Side-chain swaps in a minibinder for a DUF192 protein

The target is a DUF192 domain-containing protein from Chloroflexota.

Target sequence: MLQVDNLTQRTRIVQDGRVANTFWTRMKGLMGVRDLPPGDGLLLTPANSIHTHFMAIPIDVLYVRSDGRVIDVDENLRPWRFARIRRQARFVIELPAGTIARQGIAVGDTIGIHY

Starting binder sequence: DLFEKLYKALQKIIDLQDFISPEDEELVPQLYKKLMRVLAEAKNGKNKKETKKVLSKIYEKFKKIADKAEKKKAAQ

The two are predicted to dock like this:
Amino acid sequence: MLQVDNLTQRTRIVQDGRVANTFWTRMKGLMGVRDLPPGDGLLLTPANSIHTHFMAIPIDVLYVRSDGRVIDVDENLRPWRFARIRRQARFVIELPAGTIARQGIAVGDTIGIHY
Amino acid sequence: DLFEKLYKALQKIIDLQDFISPEDEELVPQLYKKLMRVLAEAKNGKNKKETKKVLSKIYEKFKKIADKAEKKKAAQ
């Protein structure tokens, strides 16, 4: 069970999420998902980019360095897109669209990842 | 349409992962990489007719893998 905390803001980003750490789980990703409720999320590891092909909904994305620092974000990344590569990212976290704005997640925040 | 067919074939392959042959387990990542490359090139506005042709060929290969896995599951 994936849990993600924003240690800088002392908030919970992901309560009960999934990890994609194999070819098969990365290929599956969030393909065909029509509802991603608050508290859900997907961690891709290792990863420094994603795409949204075959997705049904937009998402928010965190690009995270190995030390847990958020180095970049994509807000409301729409289906059928390729995200730019972030060379310093080791983790990518896919979240419900609007999560970044609602929680005020910022580049420079440090997050904790537990699974 | 072709994208819906690709989606369904990929989803079936994922669902039947335990029944994918060792050869096809090596082939699926190669085909998936090719699919992503073709989709990226198509976004750049290249020849739509040729792109559809290549996508159809990739679909047929995924379908063959999915059908083979489905038969293996049914024989269980």
């Amino acid at each position: 069970m994936l849990q993600v905390d924003n240690l800088t803001q002392r908030t919970r980003i992901v309560q009960d999420g999934r990890v994609a750490n194999t070819f098969w789980t990365r290929m599956k990703g969030l393909m065909g998902v029509r509802d991603l409720p608050p508290g859900d999320g997907l961690l891709l590891t290792p990863a420094n980019s994603i795409h949204t092909h075959f997705m049904a909904i937009p998402i928010d994305v965190l690009y995270v360095r190995s030390d847990g620092r958020v180095i970049d974000v994509d807000e409301n990344l729409r289906p059928w897109r390729f995200a730019r590569i972030r060379r310093q990212a080791r983790f990518v976290i896919e979240l419900p669209a609007g999560t970044i704005a609602r929680q005020g997640i910022a580049v420079g925040d440090t997050i904790g990842i537990h699974y | 349409d072709l994208f819906e067919k690709l989606y369904k074939a990929l989803q079936k392959i994922i669902d039947l992962q335990d029944f994918i042959s060792p050869e096809d387990e090596e082939l699926v990542p190669q085909l998936y990489k090719k699919l992503m490359r073709v989709l990226a090139e198509a976004k750049n506005g290249k020849n739509k007719k040729e792109t559809k042709k290549v996508l159809s060929k990739i679909y047929e290969k995924f379908k063959k893998i999915a059908d083979k896995a489905e038969k293996k599951k049914a024989a269980q």

Every structure and outcome here is a computed prediction, and none rests on a binding measurement.

What does I20F do to the starting design, our first parent sequence? Binder Ile20 sits in a loop and only grazes target Trp24.

Result: The swap is predicted to be severely damaging, leaving no reliable binding pose. So light a contact hardly explains this, though the loop may lack room for a ring.

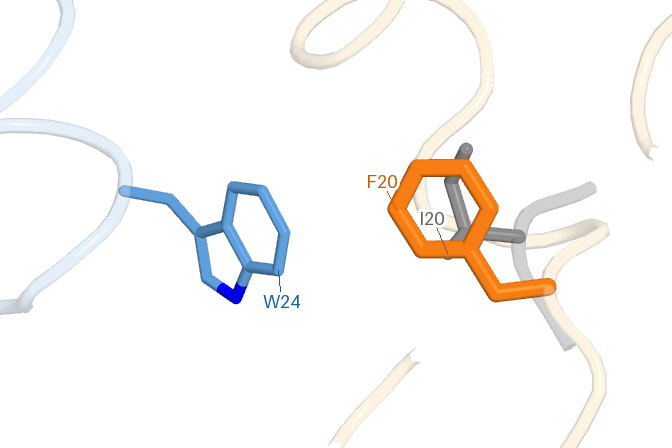
I20F beside target Trp24, with the old side chain in gray, the new one in orange and target residues in blue. The close-ups each come from a single predicted structure, whose polar contacts are dashed; the text follows the consensus of the predictions, so the two can differ.

How does L39Y fare? Leu39, in the binder's second helix, rests against target loop residues His53 and Phe82.

Result: This variant is far inferior by the score and cannot be placed confidently on the target. Tyrosine may be too bulky for the space leucine occupies.

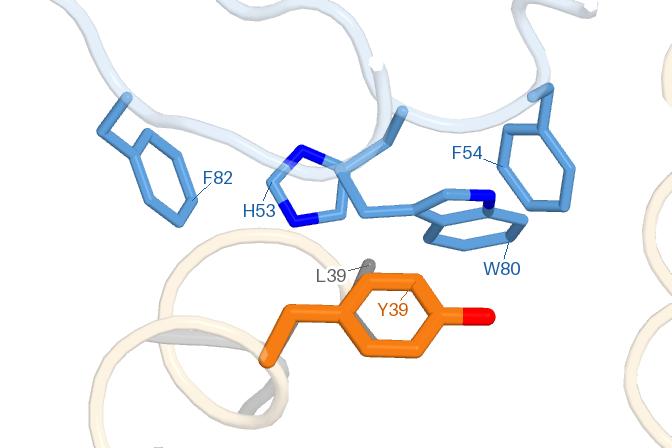
L39Y with target His53, Phe54, Trp80 and Phe82.

What about A40L, one position along? Binder Ala40 touches target Phe82.

Result: The swap is predicted to be tolerated, with no real gain, so the parent sequence stays. Leu40 meets the same ring, suggesting that there is room here but little reward for filling it.

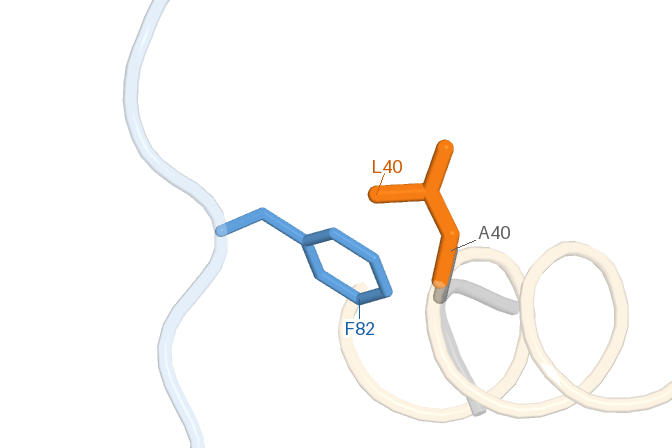
A40L next to target Phe82.

What happens with V28G? Val28, in the binder's second helix, nestles against Phe23, Trp24 and Met27 on a target helix.

Result: Heavy damage is predicted, and no dependable pose emerges. Glycine removes the side chain from this nonpolar cluster and tends to loosen helices, and either effect could be responsible.

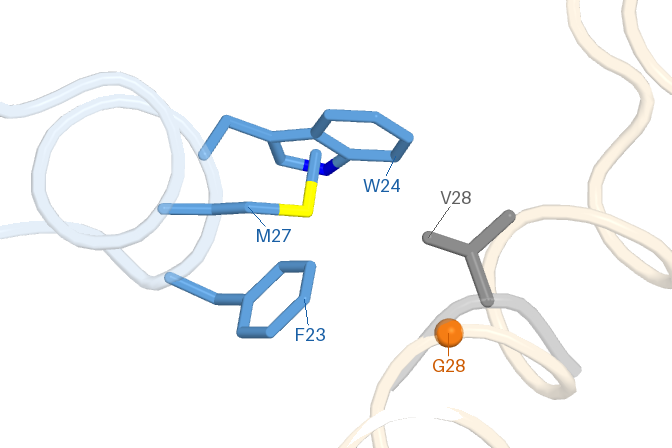
V28G, laid onto the parent's pose, with target Phe23, Trp24 and Met27.

How does the binder respond to L39E? This swap puts an acid in place of the leucine that lies against target His53 and Phe82.

Result: By the score it is far inferior, with its position on the target uncertain. Burying a charge is costly, and glutamate probably cannot replace leucine's nonpolar fit.

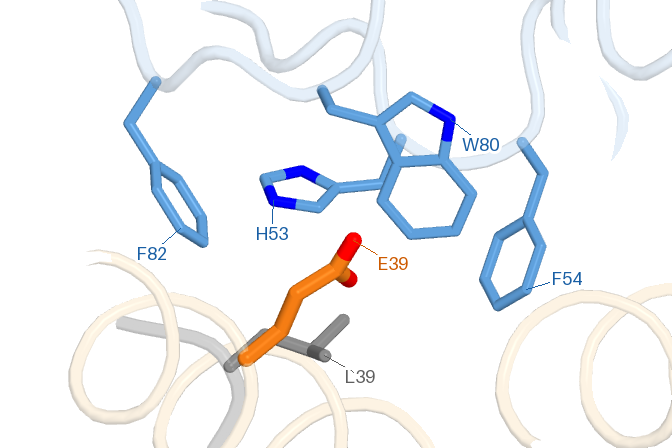
L39E, laid onto the parent's pose, with target His53, Phe54, Trp80 and Phe82.

What is the effect of I14V? Ile14, in the binder's first helix, contacts target Met27 and Lys28.

Result: Trimming this one carbon is predicted to be highly damaging. Val14 still reaches target Lys28 but loses Met27, so isoleucine's extra length seems to matter.

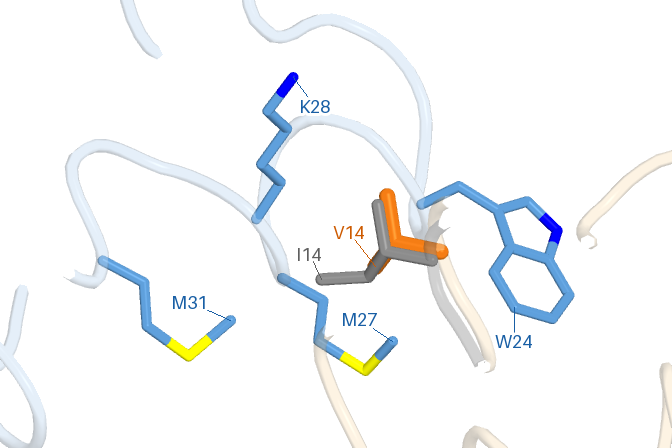
I14V with target Trp24, Met27, Lys28 and Met31.

And I14P? Here proline replaces the same isoleucine that spans target Met27 and Lys28.

Result: The variant is far inferior to the parent sequence by the score and has no convincing pose. Proline likely shares valine's lack of reach, and it also breaks a helix's backbone hydrogen bonding.

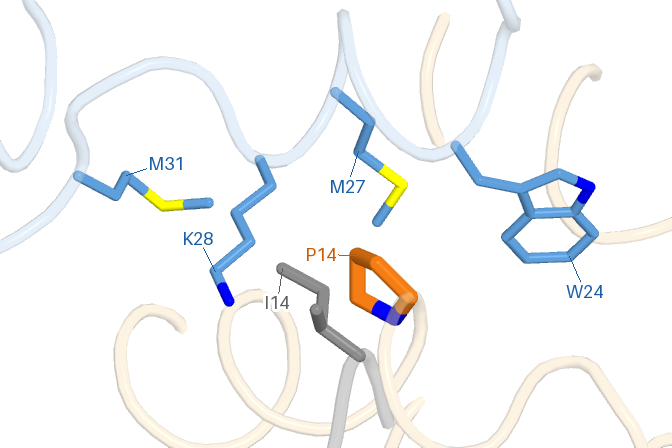
I14P with target Trp24, Met27, Lys28 and Met31.

Where does L35F lead? Leu35, in the binder's second helix, leans on target loop residue Phe54.

Result: The swap is predicted to be damaging. Phe35 keeps the contact, but binder Leu6 loses its own with Phe54, as though the larger ring crowds a shared site.

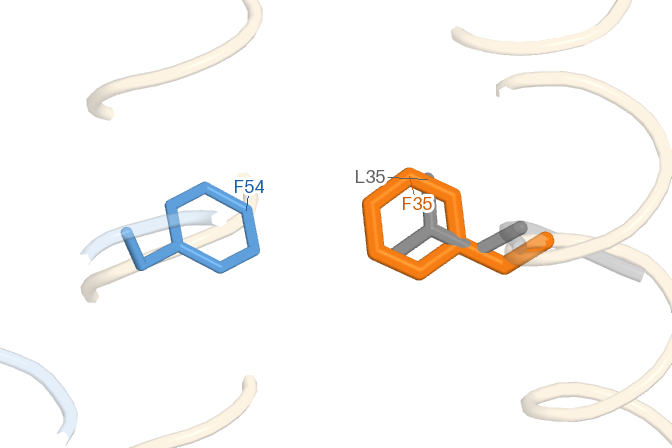
L35F beside target Phe54.

What comes of L6Y? Binder Leu6 meets that same target Phe54 from the first helix.

Result: The score rates this variant far inferior. Tyr6 still touches Phe54, so the contacts do not explain the drop, although a large ring with a hydroxyl may fit awkwardly.

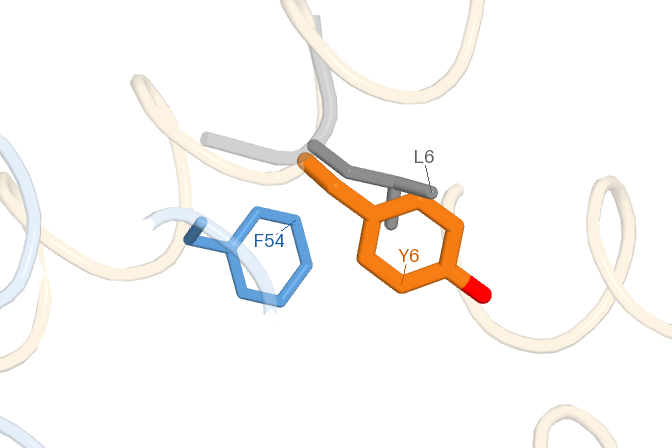
L6Y beside target Phe54.

What does L39V do? Valine is a shorter nonpolar replacement for the binder leucine touching target His53 and Phe82.

Result: This too is predicted to be very damaging, and the pose is unreliable. With larger, charged and smaller replacements all faring badly, the site appears to need both leucine's shape and its nonpolar character.

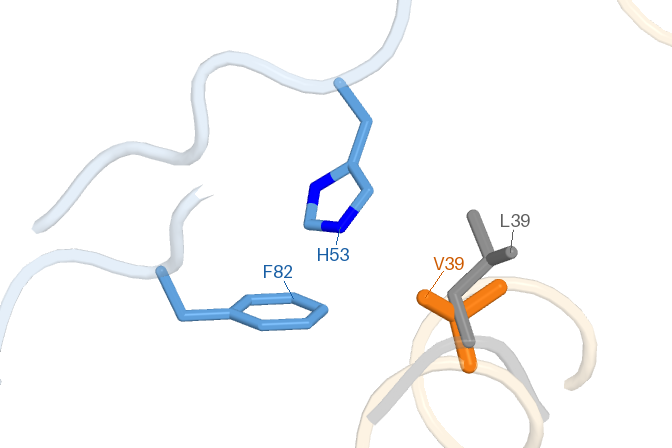
L39V with target His53 and Phe82.

How does L10W turn out? Leu10, in the binder's first helix, lies against target Met31 and Phe54.

Result: The variant is far inferior by the score, without a trustworthy arrangement on the target. Tryptophan's rigid double ring is probably too large for the space.

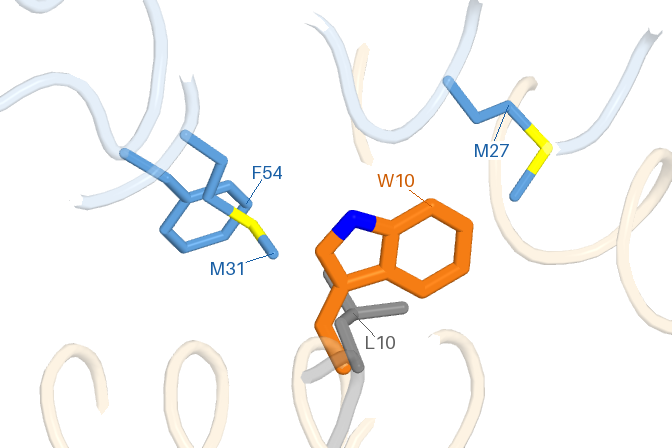
L10W with target Met27, Met31 and Phe54.

What about Y32V? Tyr32, in the binder's second helix, presses against target Phe23 and Met27 and hydrogen bonds to target His51.

Result: The predicted damage is severe, and no confident placement remains. Valine offers neither a broad ring nor a hydroxyl, and this one swap cannot show which loss matters more.

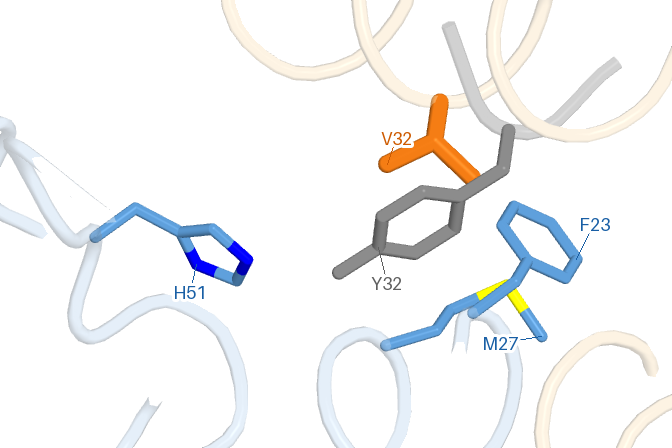
Y32V with target Phe23, Met27 and His51.

What happens with F3I? Phe3, near the start of the binder's first helix, rests on target loop residue Trp80.

Result: By the score, the variant is far inferior. Ile3 still touches Trp80, but a branched side chain may be a poor substitute for one aromatic ring against another.

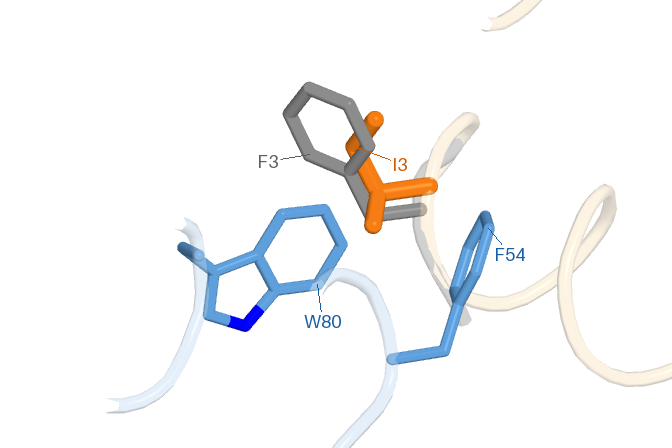
F3I with target Phe54 and Trp80.

How does Q17K fare? Gln17, in the loop after the binder's first helix, lies against target Trp24.

Result: The swap is predicted to be advantageous, and this variant becomes the parent sequence. Lys17 keeps the Trp24 contact, and its long chain and positive charge may suit the electron-rich ring. Elsewhere, binder Lys43 is no longer close to target Arg81, possibly easing repulsion between like charges, while binder Met36 loses contact with target Phe82.

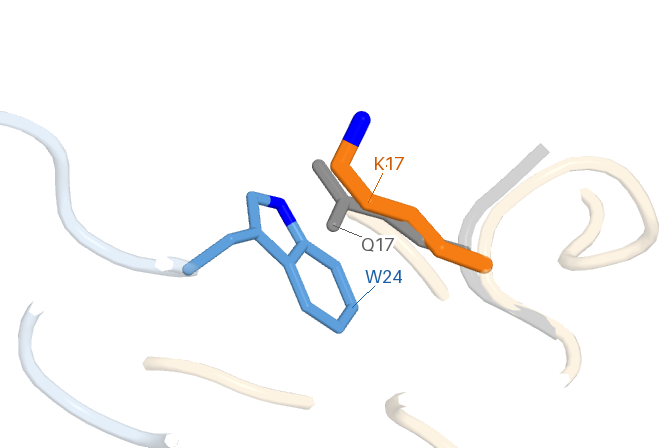
Q17K beside target Trp24.

What does P29K do on top of Q17K? Pro29, in the binder's second helix, touches target Phe23.

Result: The variant is superior by the score and takes over as the parent sequence. Lys29 still meets Phe23, binder Glu25 now reaches target Trp24, and binder Met36 regains target Phe82. Removing proline may let the helix settle more comfortably along the target.

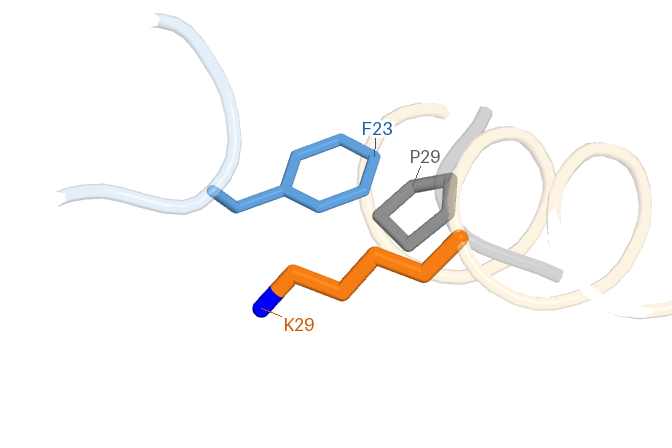
P29K beside target Phe23.

What is the effect of adding L10Q? It puts a polar side chain where binder Leu10 contacts target Met31 and Phe54.

Result: The change is predicted to be advantageous and joins Q17K and P29K in the parent sequence. Gln10 keeps both contacts and adds target Met27, which Phe62 in the binder's third helix now also touches. Given the tryptophan result, a slim, flexible side chain seems to count for more here than nonpolar bulk.

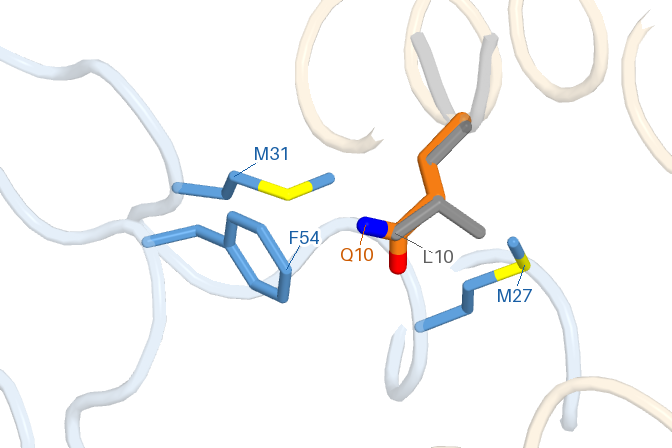
L10Q with target Met27, Met31 and Phe54.

How does L35F behave in this updated parent sequence? The binder's Leu35 still leans on target Phe54.

Result: Here it is far inferior by the score, a larger setback than before. Phe35 touches Phe54, but binder Leu6 again loses that residue, Gln10 loses target Met31, and Phe62 loses target Met27. The ring seems to disturb packing well beyond its own position.

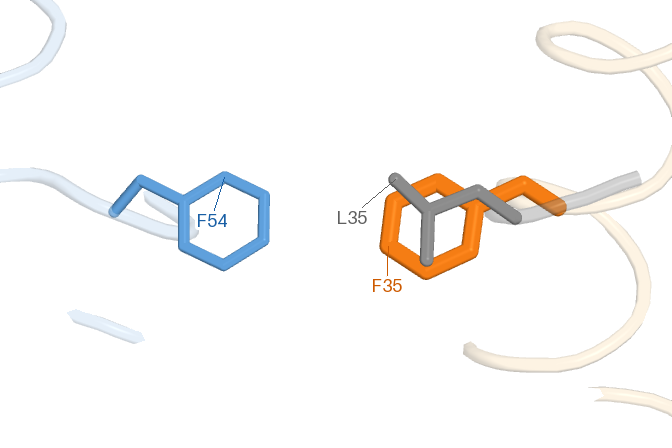
L35F in the updated parent, beside target Phe54.

And A40L in the same parent sequence? Binder Ala40 still sits against target Phe82.

Result: Again the swap is predicted to be tolerated, with essentially no change, and it is not kept. Leu40 contacts only Phe82, so its extra size appears to add nothing useful.

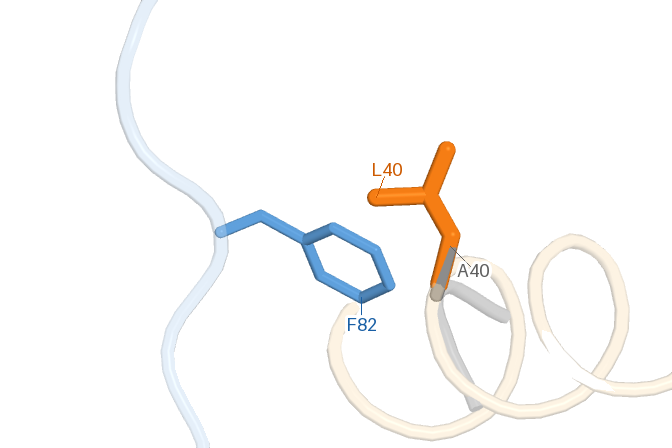
A40L in the updated parent, next to target Phe82.

The best design overall carries L10Q, Q17K and P29K. It is far superior to the start by the score, and its interface is predicted with confidence.

Final binder sequence: DLFEKLYKAQQKIIDLKDFISPEDEELVKQLYKKLMRVLAEAKNGKNKKETKKVLSKIYEKFKKIADKAEKKKAAQ

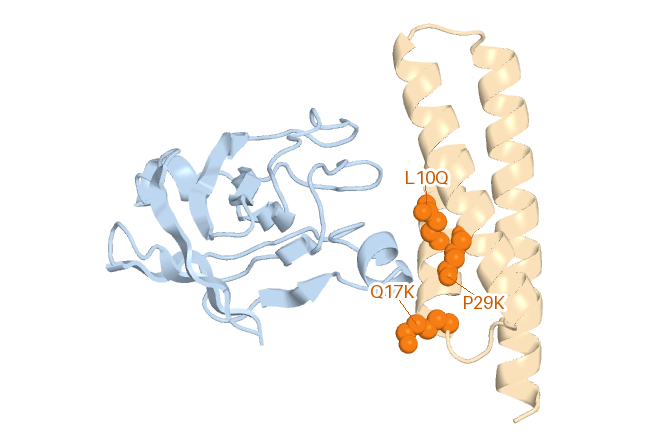
The final complex, with the target in pale blue, the binder in pale orange and the side chains that differ from the start as orange spheres.

In this model, binder Gln11 hydrogen bonds to the backbone of target Met31, and binder Lys43 to the backbone of target Trp80. Lys43 is also near target Arg81 once more, so relief of that repulsion is unlikely to explain the overall gain.

What does this target want from a binder? Along its helix, the predictions favor a full-length isoleucine at binder position 14 against Met27 and Lys28, and a nonpolar valine at 28 against Phe23, Trp24 and Met27. They favor lysines at binder positions 17 and 29, beside the rings of Trp24 and Phe23. Two binder residues link that helix to the target's loops: a slender Gln10, reaching Met27, Met31 and Phe54, and Tyr32, combining ring packing with a hydrogen bond to His51.

On the target's loops, the predictions favor an aromatic binder Phe3 against Trp80, leucines at binder positions 6 and 35 around Phe54, and leucine at 39 against His53 and Phe82. Position 40 accepts alanine or leucine. They argue against large rings at binder positions 6, 10, 20, 35 and 39, smaller side chains at 3, 14, 28, 32 and 39, an acid at 39, and proline at 14 or 29.